# An antibody Fv against a Paenibacillus UTRA domain-containing protein

The starting design is an antibody Fv that sits across several strands and an adjoining loop of a UTRA domain-containing protein from Paenibacillus. All structures and binding outcomes here are computed predictions, and none comes from an experiment.

Target sequence: MRRLKLLQIYQIDGITPKHRSERFDFDRIQGETFQELMEIQVGSPMILSSLTQEAPFKTTKVQAIDHDGTDFRVLTRNTIYHFEIFYN

Starting design: VH: EVQLVQSGAEVKKPGESLKISCQAFGYSFLIYNIEWIRQMPGQGLEWIGLIQPAVSRGNYNENFKGQATLSADKSSSTAYLQWSSLKASDTAMYFCARLGGGRRYRRALDYWGQGTMVTVSS VL: DVVMTQTPLSLPVTPGEPASISCTSGQSLLHSNGNTYLHWYLQKPGQSPKLLIYKVSNRASGVPDRFSGSGSGTDFTLKISRVEAEDVGVYFCSQYLQLPVTFGQGTKLEIK

Modelled complex:
Amino acid sequence: MRRLKLLQIYQIDGITPKHRSERFDFDRIQGETFQELMEIQVGSPMILSSLTQEAPFKTTKVQAIDHDGTDFRVLTRNTIYHFEIFYN
Amino acid sequence: EVQLVQSGAEVKKPGESLKISCQAFGYSFLIYNIEWIRQMPGQGLEWIGLIQPAVSRGNYNENFKGQATLSADKSSSTAYLQWSSLKASDTAMYFCARLGGGRRYRRALDYWGQGTMVTVSS
Amino acid sequence: DVVMTQTPLSLPVTPGEPASISCTSGQSLLHSNGNTYLHWYLQKPGQSPKLLIYKVSNRASGVPDRFSGSGSGTDFTLKISRVEAEDVGVYFCSQYLQLPVTFGQGTKLEIK
């Protein structure tokens, strides 16, 4: 099972760091390592669990996924999540 | 393999409009910016602007606002550069390029199209 | 706009000899995240530009190790330890610290 370290959360431009939305403080999860509760795929929300937080992290629907070596980026409605992938 | 394929060369008269295309292959089109650069004959590179395909939002070099329009078609994975009312001084090679997003190539133009030559003459 | 200045603009070189290209920016290219967003591109005759060096000193995939980049802040250098015939073309430095993206004037490397 792979692990996903959240390196940075970006606004939709893929460049500007995104620190919070109206409903969530993204700085609370920056730098954490997650496991996906279900395979991340286009058309479904991304749902992640963390060893340090009790509730899973759920996003809006995934619109696009990018793999580049160990760089893993997920586009949701308004946000790009940039992870480093670790394989066991 | 990542590839950007541009439309063919064009010969135009002053006052005509231009629309050139840049079709993306081999990667997730929506998550990468497409940037446009021109090169006038015998000269350097000049950034025109960029388009974010997921929201069809352009960001333009101030020198080209009002002349250049950037757009994207999600279904065909194609970005477009439109240019209104061409002048002879707009004769140039026009490139599209992808903005890298991973840790390695972030903020670098990691893949370029082959270029589209546009000649504007009477 | 960040002005990028290259020297020399023309660089004739004997094959096997070293070459050096200077690039100066009008302001520091160091980002608060610790990265310096200075890149080098090579445009071979009749081709589009290709990424050569990213973030000052890192070779892009497939770039021979005779190419090296160095510098910091506002002053940057591209070096070729032993020029080969395939290295001819125009070298551009570029910054992506901020928009608009800007490029140096280009340095045309030729075999003399």

HC and LC mark the binder's heavy and light chains, numbered sequentially rather than by an antibody scheme. Residues without a chain label belong to the target.

In CDR-H1, HC Ile31 lies against the strands around Leu75, while HC Tyr32 hydrogen-bonds to Asp66. CDR-H2 covers Ile12, and CDR-H3 extends arginines toward Asp71, Glu84 and Tyr10. LC Tyr96 rests against Ile15.

## CDR-H3 beside His82

Round 1 tries HC p.Gly101Arg, at a glycine that only grazes Arg73 and His82. The variant comes out far behind the starting design in the prediction. It cannot be placed reliably on the target. The loop may need glycine's small size or flexibility, and Arg73 could repel the added positive charge.

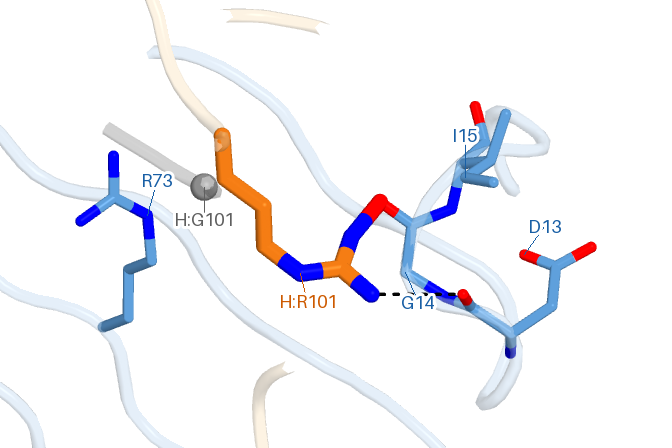
HC p.Gly101Arg with target Asp13, Gly14, Ile15 and Arg73, showing the old side chain in gray, the new one in orange and target residues in blue. These views use one predicted model apiece and draw its polar contacts as dashes; a bond that most other predictions lack is treated as absent in the text.

In round 2, HC p.Arg106Asp replaces an arginine that lies against Tyr10 and hydrogen-bonds to it and to His82. Predicted affinity decreases. The aspartate finds no lasting partner, and HC Ile31 loses Val74 and Ile80, although nearby HC Ser28 and HC Leu30 gain contacts. Aspartate is probably too short to span the gap, and it lacks arginine's hydrogen-bond donors.

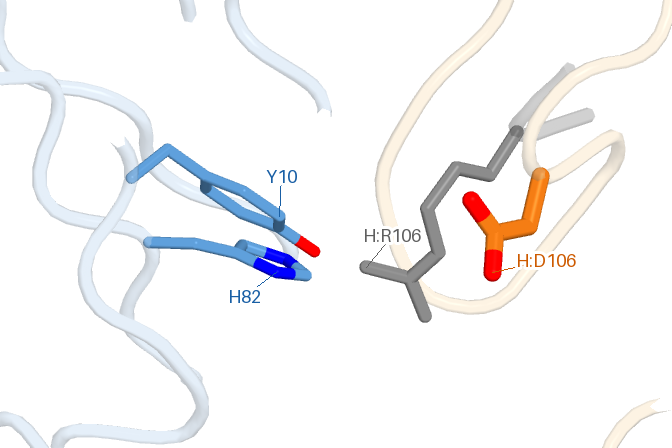
HC p.Arg106Asp with target Tyr10 and His82.

## CDR-H2 at the Ile12 loop

Round 3 makes HC p.Gln52Ile, where the glutamine rests on Ile12. This is predicted to strengthen binding greatly, and the variant becomes the working design. The isoleucine sits against Asp13, HC Ala54 now meets Ile12 and Leu75, and the backbone of HC Ile31 gains a hydrogen bond to Arg73. A compact, branched side chain may let both CDRs settle more closely onto the target.

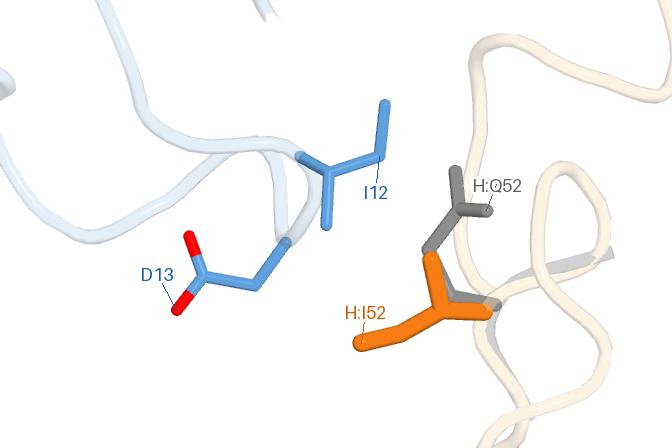
HC p.Gln52Ile with target Ile12 and Asp13.

## CDR-H3 between Ile15 and the acidic patch

Round 4 tests HC p.Arg103Glu. The arginine forms salt bridges with Asp71 and Glu84, leans on Leu7, and hydrogen-bonds to Thr70 and, through its backbone, to Asp71. Predicted affinity decreases sharply. The glutamate merely brushes Asp71 and Arg73, and CDR-H1 contacts rearrange, costing HC Ile31 its new hydrogen bond and some packing. The likely cause is an acid facing two acids.

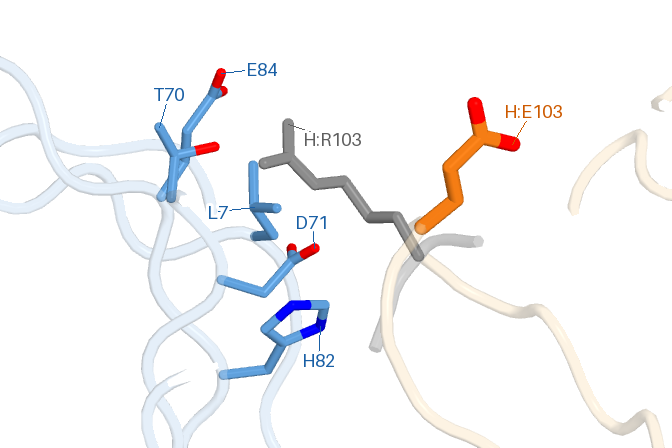
HC p.Arg103Glu with target Leu7, Thr70, Asp71, His82 and Glu84.

HC p.Leu99Glu, in round 5, changes a leucine that touches Ile15. The substitution is predicted to impair binding. Glutamate still reaches Ile15, so the contacts alone do not explain the result. Partly burying a charge against a hydrocarbon side chain may cost it favorable interactions with water.

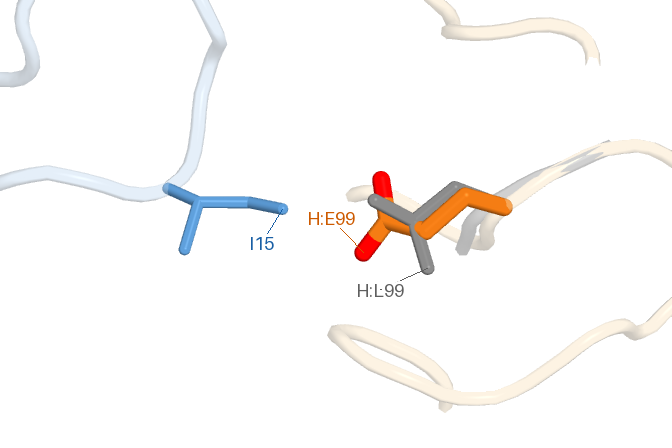
HC p.Leu99Glu with target Ile15.

Round 6 applies HC p.Gly101Arg to the design that now carries HC Ile52, with the glycine still skimming Arg73 and His82. It comes out far behind in the prediction, again without a dependable pose. Whatever disfavors arginine here, perhaps crowding or charge, is apparently not relieved by the change in CDR-H2.

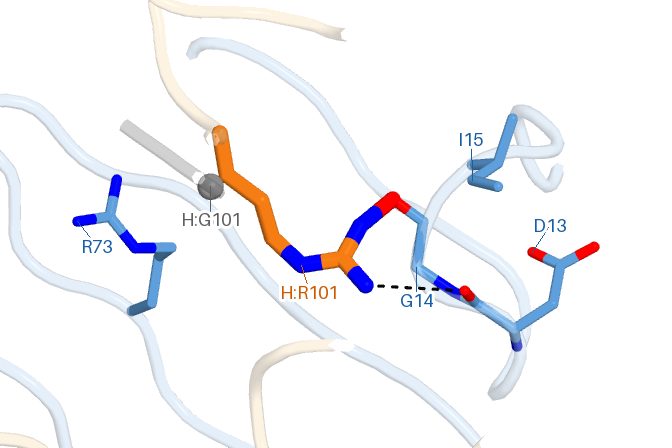
HC p.Gly101Arg with target Asp13, Gly14, Ile15 and Arg73.

Next door, round 7 introduces HC p.Gly102Asn at a glycine in faint contact with Asp71, Arg73 and His82. Predicted affinity is essentially unchanged, and the working design keeps its glycine. The asparagine hydrogen-bonds to Asp68 and lies against Asp71, while HC Arg106 loses its hydrogen bond to His82. The gain and loss plausibly cancel.

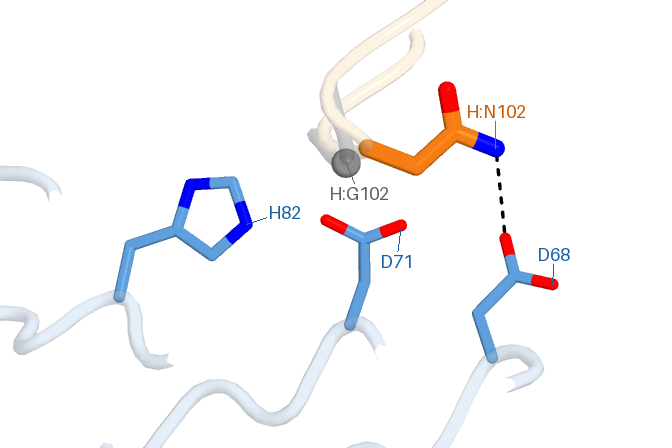
HC p.Gly102Asn with target Asp68, Asp71 and His82.

## CDR-H1 across the strands and at Asp13

Round 8 brings HC p.Ile31Leu. The isoleucine contacts Asp66, Arg73, Val74, Leu75 and Ile80, and its backbone hydrogen-bonds to Arg73. The variant comes out ahead in the prediction and becomes the working design. Leucine gives up Val74, keeps the rest and reaches Ala64 and Ile65. Alongside it, HC Leu30 settles against Ala64 and Leu75, and HC Ser28 against Asp66. Moving the branch one carbon outward seems to fit the same hydrophobic bulk better to these strands.

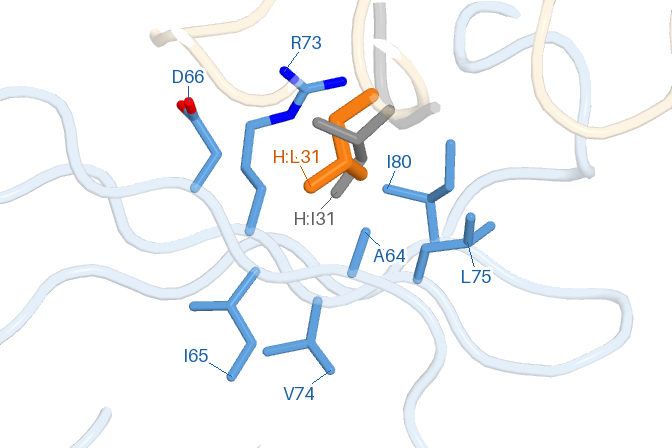
HC p.Ile31Leu with target Ala64, Ile65, Asp66, Arg73, Val74, Leu75 and Ile80.

In round 9, HC p.Leu31Gly replaces that leucine, which spans Ala64 to Asp66, Arg73, Leu75 and Ile80. Binding is predicted to weaken severely. No trustworthy placement emerges, presumably because glycine leaves this largely nonpolar patch uncovered and loosens the loop.

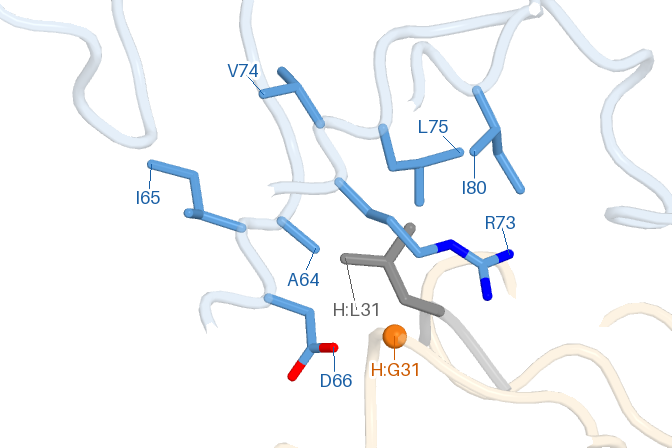
HC p.Leu31Gly with target Ala64, Ile65, Asp66, Arg73, Val74, Leu75 and Ile80.

Round 10 makes HC p.Ser28Arg, at a serine that hydrogen-bonds to the Ile65 backbone and touches Asp66. There is a large decrease in predicted affinity. Arginine retains both interactions, so the contacts offer no explanation, though fixing a long, flexible side chain in place may carry a cost.

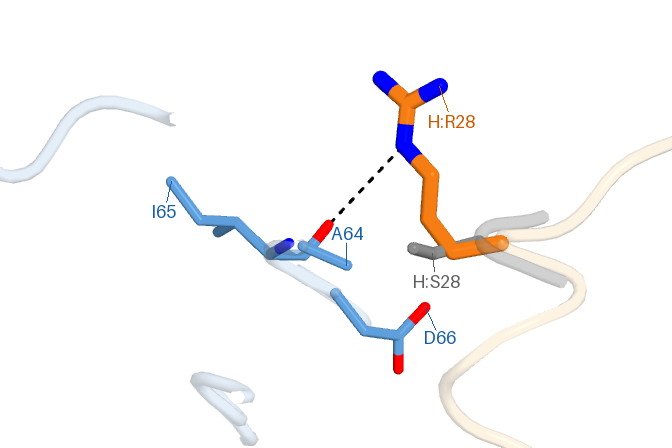
HC p.Ser28Arg with target Ala64, Ile65 and Asp66.

HC Asn33 hydrogen-bonds to the backbone of Asp13, and round 11 changes it with HC p.Asn33Trp. This is predicted to impair binding heavily. Tryptophan keeps the bond and adds packing against Asp13 and Ile15, but HC Ala54 loses Ile12 and Leu75, and HC Leu30 loses Ala64. The bulky ring may prop these residues away from the target.

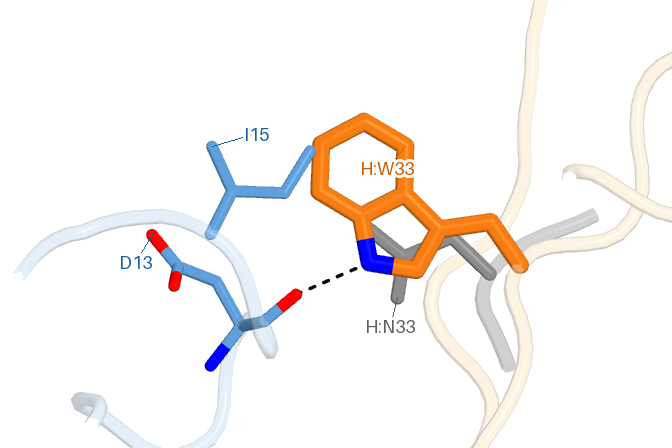
HC p.Asn33Trp with target Asp13 and Ile15.

Round 12 tries HC p.Asn33Asp at the same link to the Asp13 backbone. It comes out behind in the prediction. The hydrogen bond disappears, leaving only glancing contact with Asp13 and Ile15. Asparagine and tryptophan side chains can donate a hydrogen bond and charged aspartate cannot, which suggests that this position needs a donor of modest size.

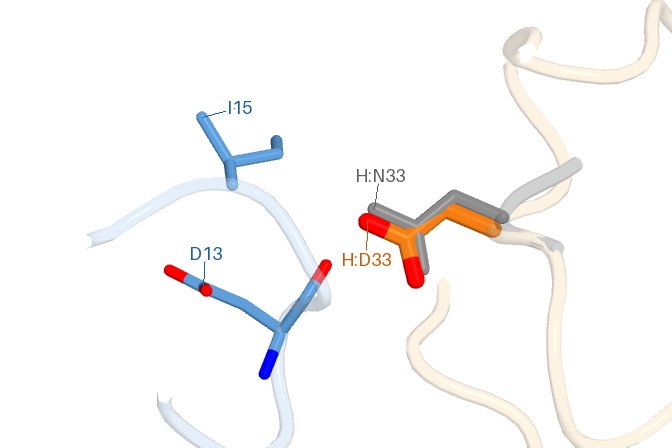
HC p.Asn33Asp with target Asp13 and Ile15.

With HC p.Ser28Asp, round 13 returns to the serine that bonds to the Ile65 backbone beside Asp66. Predicted affinity decreases steeply, and the binder's position becomes uncertain. Repulsion from Asp66 could contribute, but since arginine also fares badly, the broader preference appears to be for a small, neutral residue.

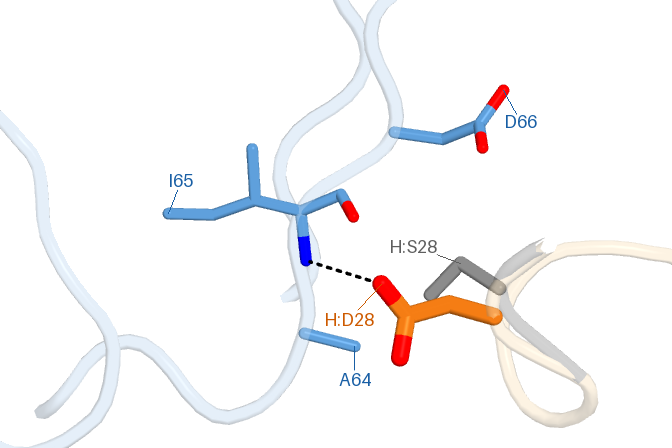
HC p.Ser28Asp with target Ala64, Ile65 and Asp66.

Round 14 tests HC p.Leu31Gln on the leucine covering the patch around Ala64, Leu75 and Ile80. The substitution is predicted to weaken binding greatly. The complex has no reliable pose. Glutamine is roughly leucine's size but polar, so this result and the glycine one together suggest a need for nonpolar bulk.

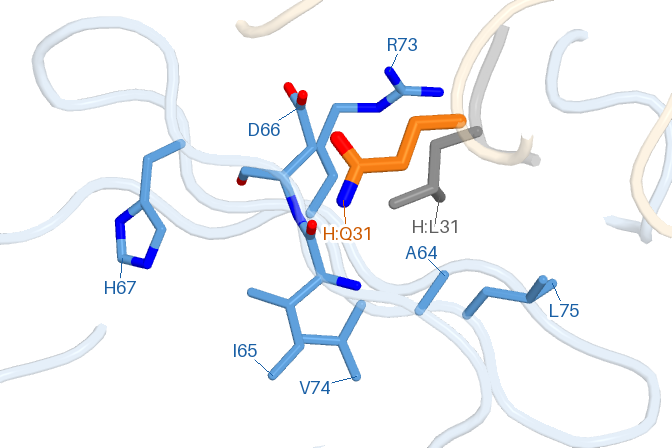
HC p.Leu31Gln, laid onto the earlier design's pose, with target Ala64, Ile65, Asp66, His67, Arg73, Val74 and Leu75.

## CDR-H2 and CDR-H3 at Asp13 and Asp71

In round 15, HC p.Ile52Met exchanges the isoleucine lying against Asp13. The variant falls far behind in the prediction. Methionine touches Asp13 too, so the contacts leave the difference unexplained. Both methionine and the original glutamine are longer and more flexible than isoleucine, hinting that compact shape matters here beyond hydrophobicity.

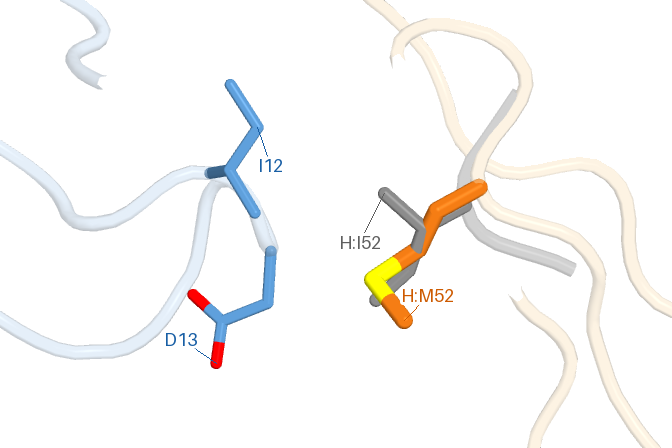
HC p.Ile52Met with target Ile12 and Asp13.

Round 16 makes HC p.Arg103Ile, at the arginine that pairs with Asp71 and Glu84, bonds to Thr70 and touches Leu7. Predicted affinity decreases by a wide margin, and no convincing pose is found. Isoleucine brings no repelling charge, so the missing salt bridges and hydrogen bonds probably account for much of the loss, both here and with glutamate.

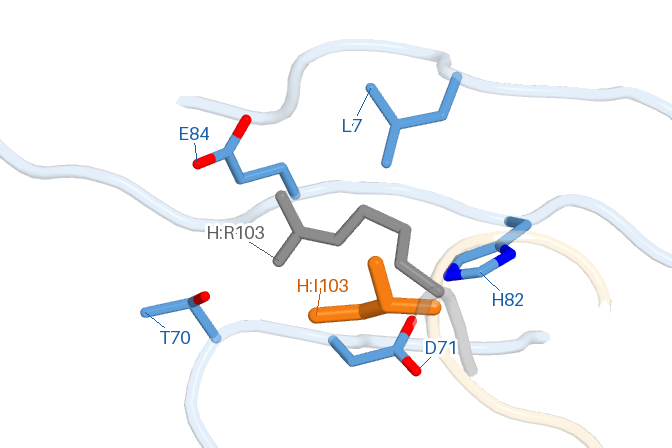
HC p.Arg103Ile with target Leu7, Thr70, Asp71, His82 and Glu84.

## The interface as a whole

The best design carries HC p.Gln52Ile and HC p.Ile31Leu. It comes out far ahead of the start in the prediction, with a confidently modelled interface.

Final design: VH: EVQLVQSGAEVKKPGESLKISCQAFGYSFLLYNIEWIRQMPGQGLEWIGLIIPAVSRGNYNENFKGQATLSADKSSSTAYLQWSSLKASDTAMYFCARLGGGRRYRRALDYWGQGTMVTVSS VL: DVVMTQTPLSLPVTPGEPASISCTSGQSLLHSNGNTYLHWYLQKPGQSPKLLIYKVSNRASGVPDRFSGSGSGTDFTLKISRVEAEDVGVYFCSQYLQLPVTFGQGTKLEIK

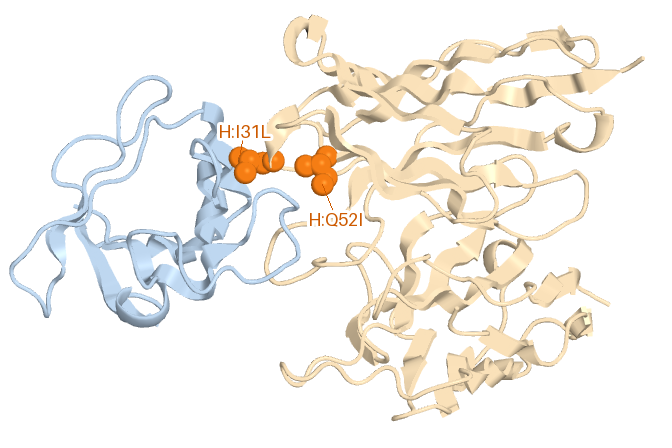
The whole final complex, with the target in pale blue, the binder in pale orange and the side chains that differ from the start as orange spheres.

The predictions favor a heavy-chain interface with two anchors: a leucine at HC 31 on the strand surface around Ala64, Leu75 and Ile80, and an arginine at HC 103 bridging Asp71 and Glu84. Along the target loop from Ile12 to Ile15, they favor a compact, branched isoleucine at HC 52, a modestly sized hydrogen-bond donor such as asparagine at HC 33, and nonpolar leucine over glutamate at HC 99. A small, neutral serine suits HC 28, and the long arginine at HC 106 reaches Tyr10 and, in the final design, the Gly14 backbone, despite lying near Arg73.

They disfavor acids at HC 28, 33, 99, 103 and 106, arginine at HC 28 or 101, tryptophan at HC 33, long flexible side chains at HC 52, and any loss of nonpolar bulk at HC 31 or positive charge at HC 103. Extra contacts at one residue are not enough: both substitutions predicted to improve binding also bring neighboring binder residues onto the target.